Designing a minibinder for a streptococcal GH25 family lysozyme

The target is a GH25 family lysozyme from Streptococcus: MKKNDYFIDVSSYQSADLTAICQAAGTRKTIIKVSEGTGYLSPNRFTQAQTSEPIGYYHFARFGGNVSQAVAEANYFLANLPTKTPYLVCD

Starting binder: QPVPLLSDDPAALRALRARFAAAGAPPDAVLIVIDRHRGRVYIALPDGRLVSIPESEFGRYLDRLERDR

Modelled complex:
């Protein structure tokens, strides 16, 4: 988990209910992990979105230089976003 | 094998943004690509600007974008 002045980033390594983490960080603004590759969805993504104010979502890339895999991963990420947000991150 | 689309290639970033738009991403969404092997972050702004910054600057840059939104 990284903290900044205005947001924190979270994944399944944090609790699904983000109320206490956001209170301790001094912000409810989050960037939440949604997906990795084409076969993993964070089980916490919906509850984390419901207990914070998501400004963005991130996807952990597994495609390397494979263009077809990159397209598949982008579609997978976008199809599984809990809410619409201004920042979409590929890591 | 093609080179990763998400490297420092501006054409690849524009293509990825077009795919996001076709998949229904909001027109005001900011696309952010983190390239850890190069230590760079690539940012496609909704007005068409493409920005490249060191990875170490990402948090501060995103803080500024969110503050000004």
């Amino acid at each position: 988990m990284k903290k900044n002045d205005y947001f924190i980033d979270v994944s399944s390594y944090q609790s699904a209910d983000l109320t206490a983490i956001c209170q301790a960080a001094g912000t409810r603004k989050t960037i939440i992990k949604v997906s990795e590759g084409t076969g993993y969805l964070s089980p916490n993504r919906f509850t984390q979105a419901q207990t914070s104010e998501p400004i963005g979502y991130y996807h952990f890339a597994r495609f390397g230089g494979n263009v077809s895999q990159a397209v598949a991963e982008a579609n997978y990420f976008l199809a599984n976003l809990p809410t619409k947000t201004p920042y979409l991150v590929c890591d | 094998q093609p080179v990763p689309l998400l490297s420092d290639d501006p054409a690849a970033l524009r293509a990825l943004r077009a795919r996001f738009a076709a998949a229904g991403a909001p027109p005001d969404a900011v696309l952010i690509v983190i390239d850890r092997h190069r230590g760079r972050v690539y940012i496609a702004l909704p007005d068409g600007r493409l920005v490249s910054i060191p990875e170490s600057e990402f948090g501060r840059y995103l803080d500024r974008l969110e503050r000004d939104r």

All structures and binding effects described here are computed predictions rather than measurements.

Trial 1. After A23V+I32V, does the binder bind more or less avidly?

Prediction: Far less avidly, it seems. Binder A23 touches target L78, while strand residue I32 pairs its backbone with target L88 and C90 and rests against Y87 and V89. The variant has no reliable placement, and neither edit can be blamed alone.

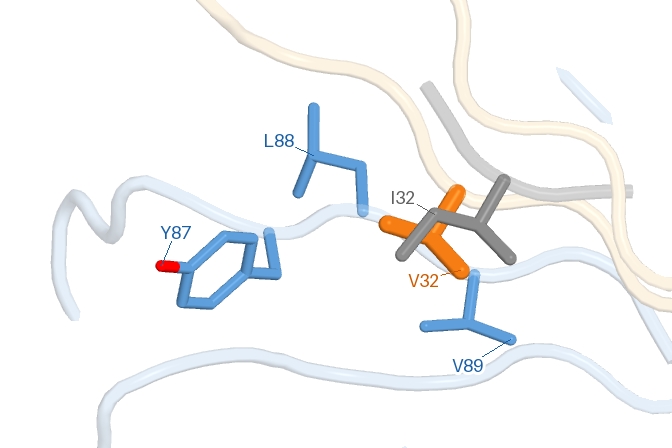
I32V overlaid on the earlier pose near target Y87, L88 and V89, with the old side chain gray, the new orange and the target's residues blue. Each close-up shows one of several predicted models, with close polar atoms joined by dashes; only those that persist from model to model count as bonds in the text.

Trial 2. Is R40T+L62I+E66D beneficial, detrimental or neutral?

Prediction: Strongly detrimental, leaving no trustworthy complex. In the binder's second helix, L62 meets target F7 and Y87, and E66 forms a salt bridge with target K29 and hydrogen bonds with Y87. Shorter aspartate may fit less well, but losing binder R40, which has no steady target contact, could also matter.

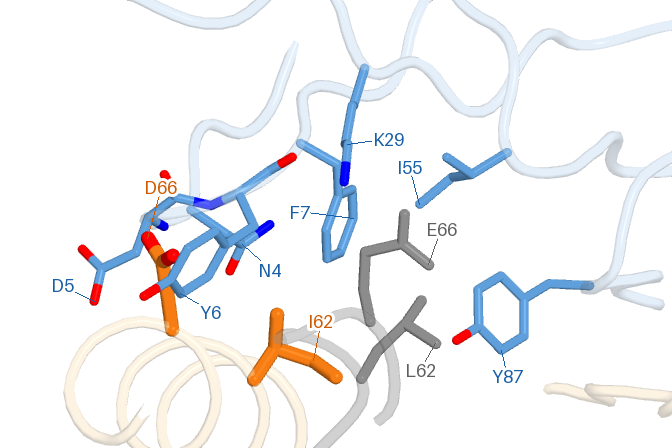
E66D+L62I overlaid on the earlier pose near target F7, K29, I55 and Y87.

Trial 3. Is L62I+D63E better, worse or the same as the best design so far?

Prediction: Better, and both edits carry forward. Binder I62 keeps leucine's contacts with target F7 and Y87. Binder D63 touches target N4, Y6 and F7 and bonds to the backbone of D5, whereas E63 touches only Y6. Escaping the like charge of target D5 may help, even though binder E66 loses its salt bridge.

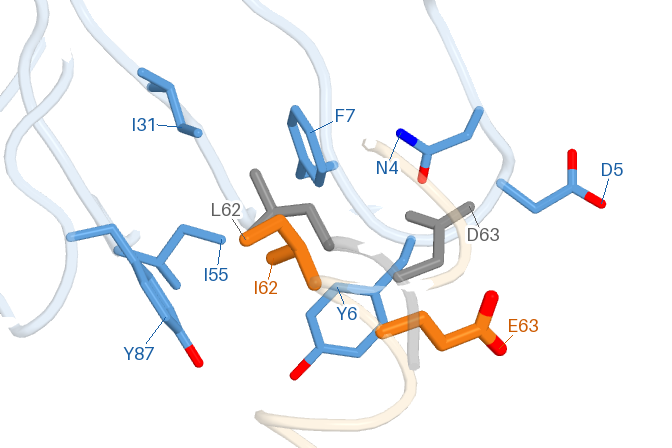
D63E+L62I near target D5, Y6, F7 and Y87.

Trial 4. Weaker or stronger: the binder with G59P+D68E?

Prediction: Neither, so the edits are not kept. Binder P59 rests against target F7, which glycine only grazes, without evident benefit. Binder position 68 has no steady contact with either acid in place.

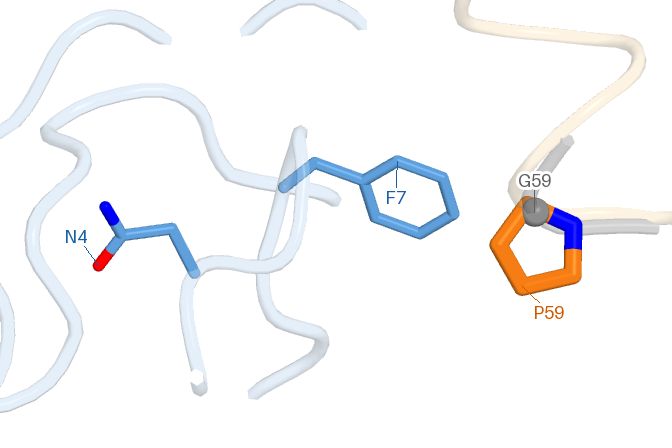
G59P near target N4 and F7.

Trial 5. Does R36T+E63D+E66L make binding more or less avid?

Prediction: Much less avid, with no dependable pose. The edits remove the charge that pairs binder R36 with target D91 and the carboxylate of binder E66, a hydrogen-bond partner of target Y6 and Y87. They also undo D63E, so the cause may be shared.

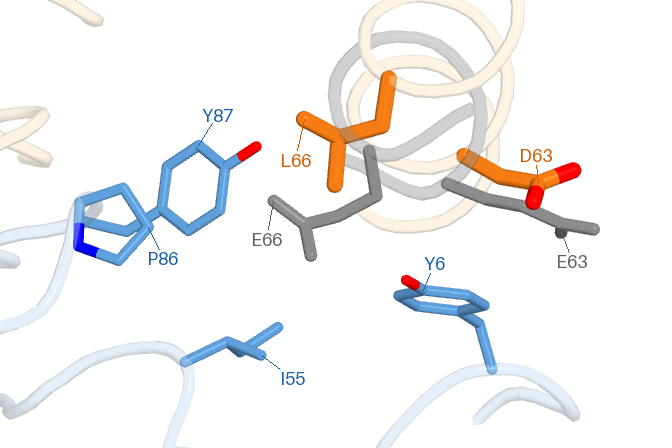
E66L+E63D overlaid on the earlier pose near target Y6 and Y87.

Trial 6. Which label fits F20L+P26L+D28N: beneficial, detrimental or neutral?

Prediction: Strongly detrimental, and the pose shifts. F20, in the binder's first helix, covers target A74 and L78, but smaller leucine reaches only L78. The binder's loop edits also lose contact with target K84. Reduced hydrophobic coverage is one plausible cause.

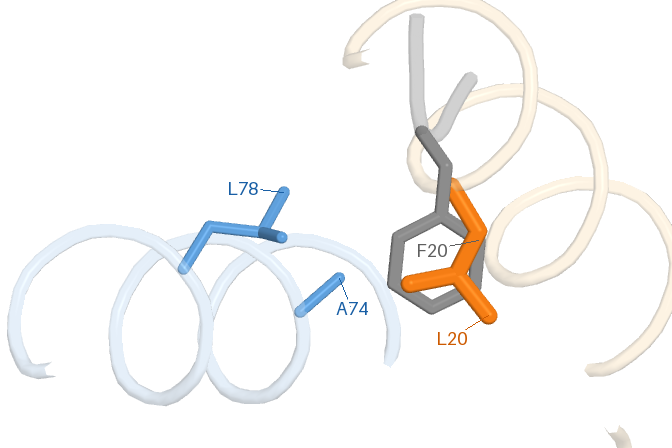
F20L near target A74 and L78.

Trial 7. Does P4V+V33L+I53L bind better, worse or the same?

Prediction: Worse. Binder L33 meets target C90 more fully than valine does, binder position 4 loses a glancing touch on target G64, and binder position 53 stays off the interface. These contacts do not explain the decline.

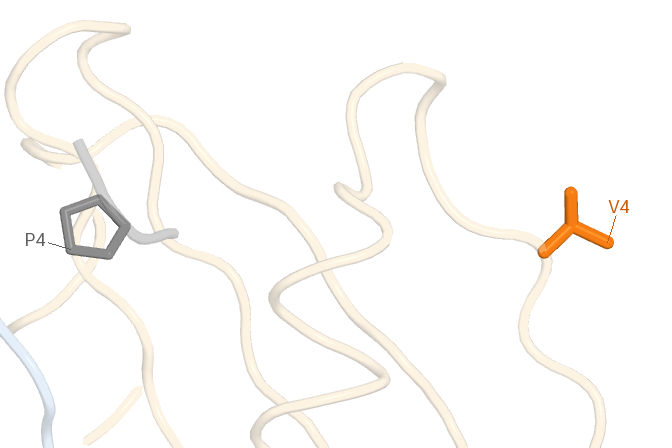
P4V with the old binder overlaid on the new pose and no target residue close enough to draw.

Trial 8. Weaker or stronger: the binder with F20N+L31F?

Prediction: Far weaker, without a credible bound arrangement. Binder F20 lies against target A74 and L78, a nonpolar patch that probably suits asparagine poorly. Enlarging binder L31 beside target L88 may add crowding.

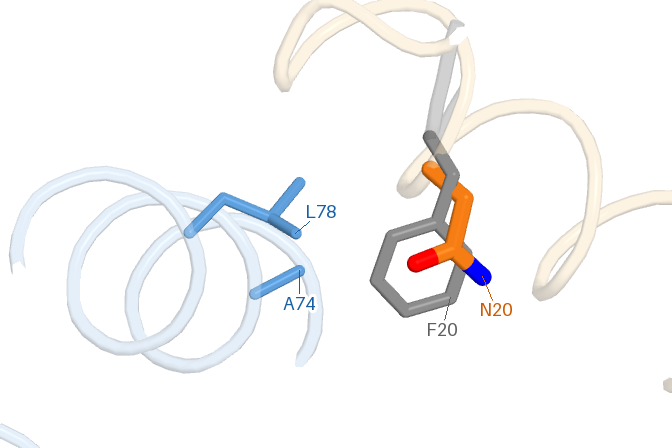
F20N overlaid on the earlier pose near target A74 and L78.

Trial 9. After Q1K+I32S, does the binder bind more or less avidly?

Prediction: Less avidly, it seems. Binder S32 keeps the backbone bonds to target L88 and C90 and still touches V89, but loses Y87. Since binder position 1 has no steady contact, this suggests the strand needs nonpolar bulk as well as backbone pairing.

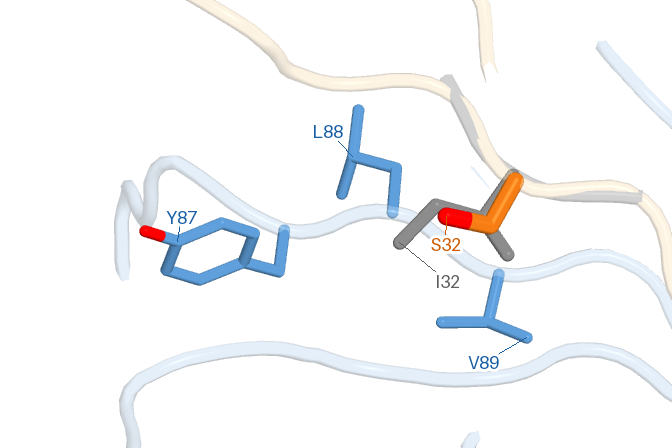
I32S near target Y87, L88 and V89.

Trial 10. Is P4K+R36L+E63G beneficial, detrimental or neutral?

Prediction: Strongly detrimental. Binder L36 cannot form the salt bridge to target D91, G63 scarcely reaches target Y6, and K4 loses proline's light contact with target G64. The lost charge pair may matter, and glycine may also loosen the helix.

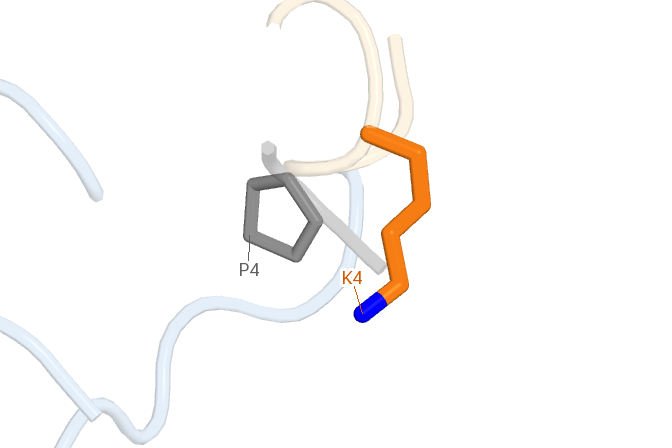
P4K with the old binder overlaid on the new pose and no target residue within drawing range.

Trial 11. Is V30D+L31P better, worse or the same as the best design so far?

Prediction: Far worse, and the binder cannot be placed reliably. Binder V30 pairs with the backbone of target P86 and L88 and leans on Y87, while binder L31 touches target L88. Aspartate and proline both favor strands poorly and probably disrupt this pairing.

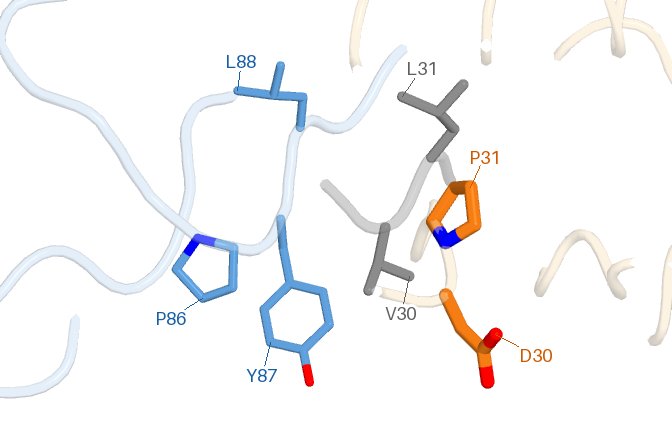
V30D+L31P near target P86, Y87 and L88.

Trial 12. Weaker or stronger: the binder with G59L+L65V?

Prediction: Far weaker, in a different pose. Binder position 59 moves from beside target N4 and F7 to A74 and L78, and binder position 65 loses target Y87. Leucine may be too bulky for the original arrangement at 59, though that edit is not isolated.

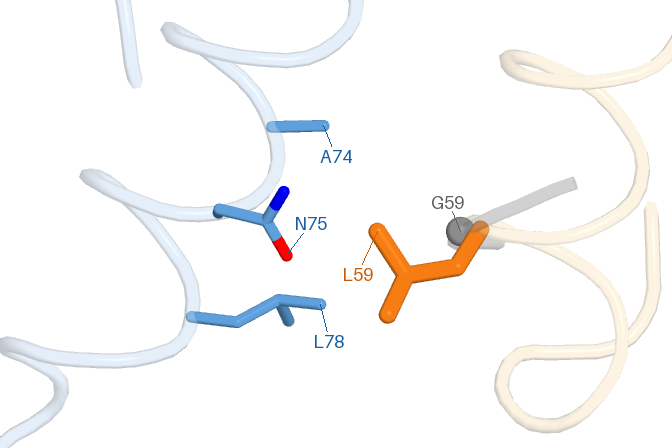
G59L near target A74, N75 and L78, with the old binder overlaid on the new pose.

Trial 13. Does Q1D+P4D+I62T make binding more or less avid?

Prediction: Much less avid, with no convincing complex. Binder I62 sits against the rings of target F7 and Y87, which smaller, polar threonine probably covers poorly. The new aspartates replace residues with little or no target contact but could contribute.

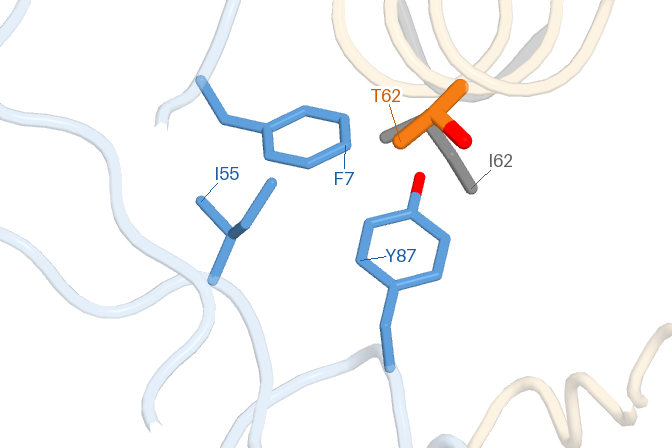
I62T near target F7, I55 and Y87.

Trial 14. Which label fits P4S+R19E+L31Y: beneficial, detrimental or neutral?

Prediction: Strongly detrimental, leaving the pose uncertain. Beforehand, binder P4 grazes target G64, R19 touches target V71 and L31 touches target L88. Both variants with an aromatic at 31 fare badly, hinting at crowding, but the charge reversal at 19 is another candidate.

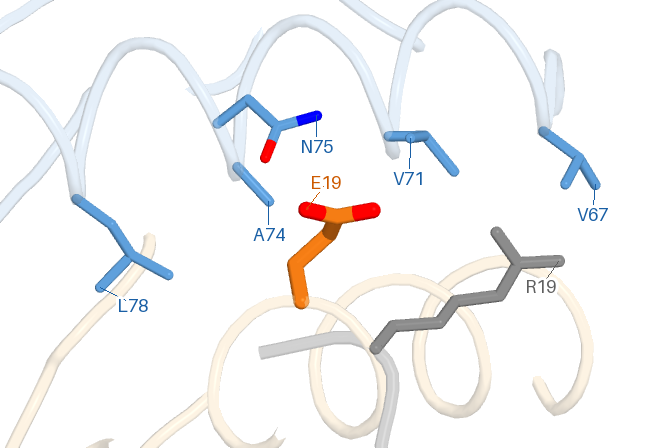
R19E near target V67, V71, A74, N75 and L78.

Trial 15. Does P2K+A29L+E66D bind better, worse or the same?

Prediction: Worse. Binder D66 stays against target Y6 and Y87 and gains a salt bridge to K29. Binder position 29 still touches target L88, and position 2 remains free. The cost may lie elsewhere, as binder P26 and L31 lose target K84 and L88, respectively.

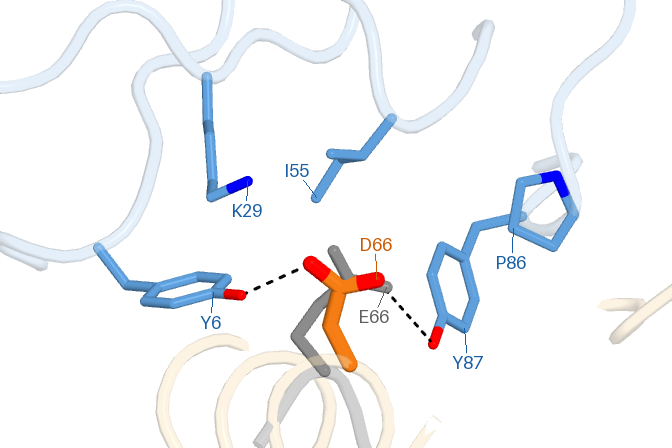
E66D near target Y6, K29 and Y87.

Trial 16. Weaker or stronger: the binder with L31V+F58L+D68E?

Prediction: Stronger, and all three edits carry forward. Binder L58 settles against target F7, which phenylalanine only brushes, while V31 eases away from target L88 and E68 stays out of contact. Binder A23 gains target N75, and I62 gains target Y6. The smaller side chains may let both helices seat better.

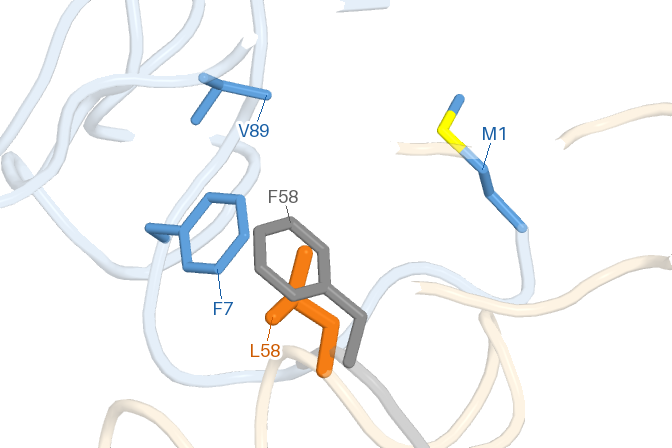
F58L near target M1, F7 and V89.

Trial 17. After R19Q+H37E, does the binder bind more or less avidly?

Prediction: More avidly, it seems, and both edits are kept. Binder Q19 retains target V71 but gives up A70, and binder E37, like histidine, has no steady contact. Binder P4, L5 and L6 gain target A70, G65 and A61, respectively, so shorter glutamine may make room for that loop.

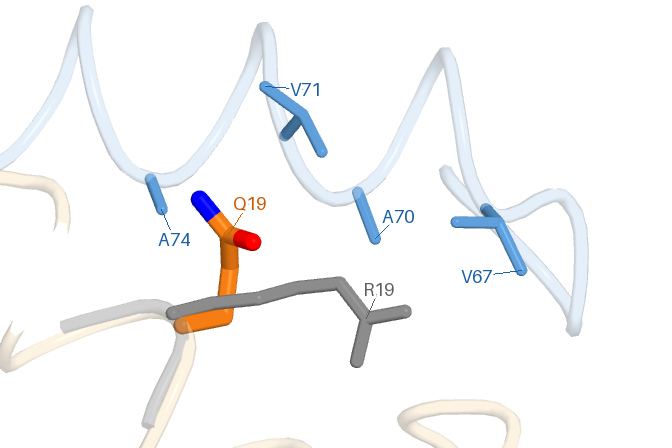
R19Q near target V67, A70, V71 and A74.

Trial 18. Is L6P+V30R beneficial, detrimental or neutral?

Prediction: Strongly detrimental. Binder L6 nestles among target A61, F63, C90 and D91. Proline loses all of these, and neighboring loop residues shed contacts too. Binder R30 preserves the strand pairing, making the loop the likelier cause.

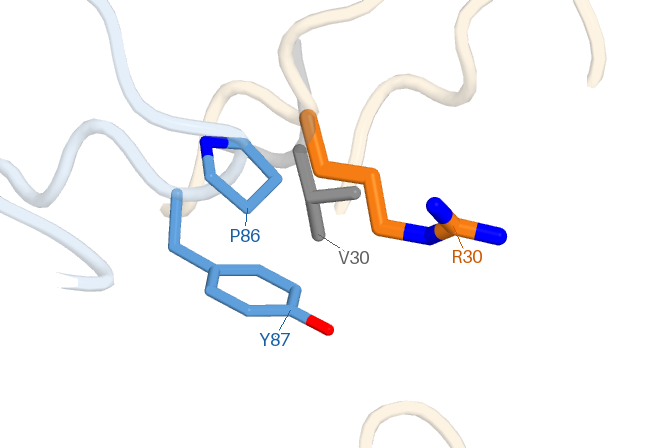
V30R near target P86 and Y87.

Trial 19. Is V30I+E63F better, worse or the same as the best design so far?

Prediction: Far worse. Binder I30 keeps the strand pairing and F63 still touches target Y6, so the local contacts explain little. The harm may be indirect, since binder P4 loses target A70 and binder L6 loses target A61 and C90.

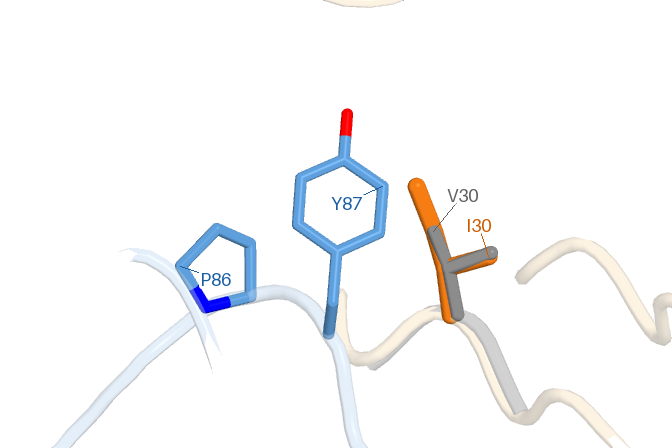
V30I near target P86 and Y87.

The best design overall comes from trial 17, carries R19Q+L31V+H37E+F58L+L62I+D63E+D68E, and is predicted to bind far better than the start: QPVPLLSDDPAALRALRAQFAAAGAPPDAVVIVIDRERGRVYIALPDGRLVSIPESELGRYIERLERER

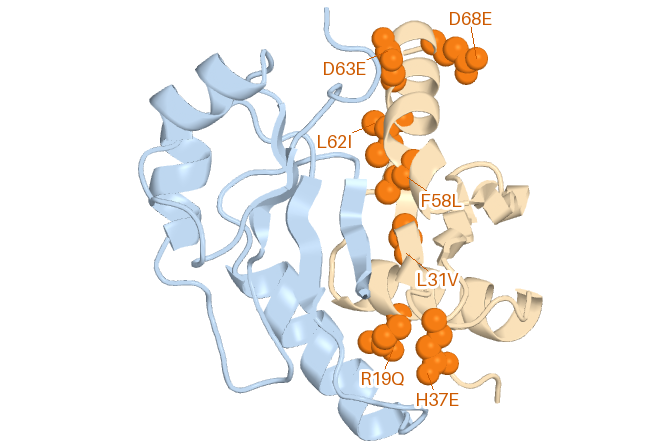
The final complex, with the target pale blue, the binder pale orange and side chains that differ from the start as orange spheres.

The predictions favor a binder strand whose positions 30, 32 and 34 pair with the backbone of target P86, L88 and C90. The best design has valine or isoleucine at these positions, followed by R36 opposite target D91. On one side, the predictions favor binder L6 against target F63 and C90, aromatic F20 against target A74 and L78, and neutral Q19 beside target V71. On the other, they favor aliphatic binder L58 and I62 against target F7, with glutamates at 63 and 66 beside target Y6 and E66 bonded to target Y87.

They disfavor polar replacements at binder 20, 32 and 62, proline at 6 or 31, aromatics at 31 and loss of R36. Every trial combines edits, so each of these single-position preferences remains an inference.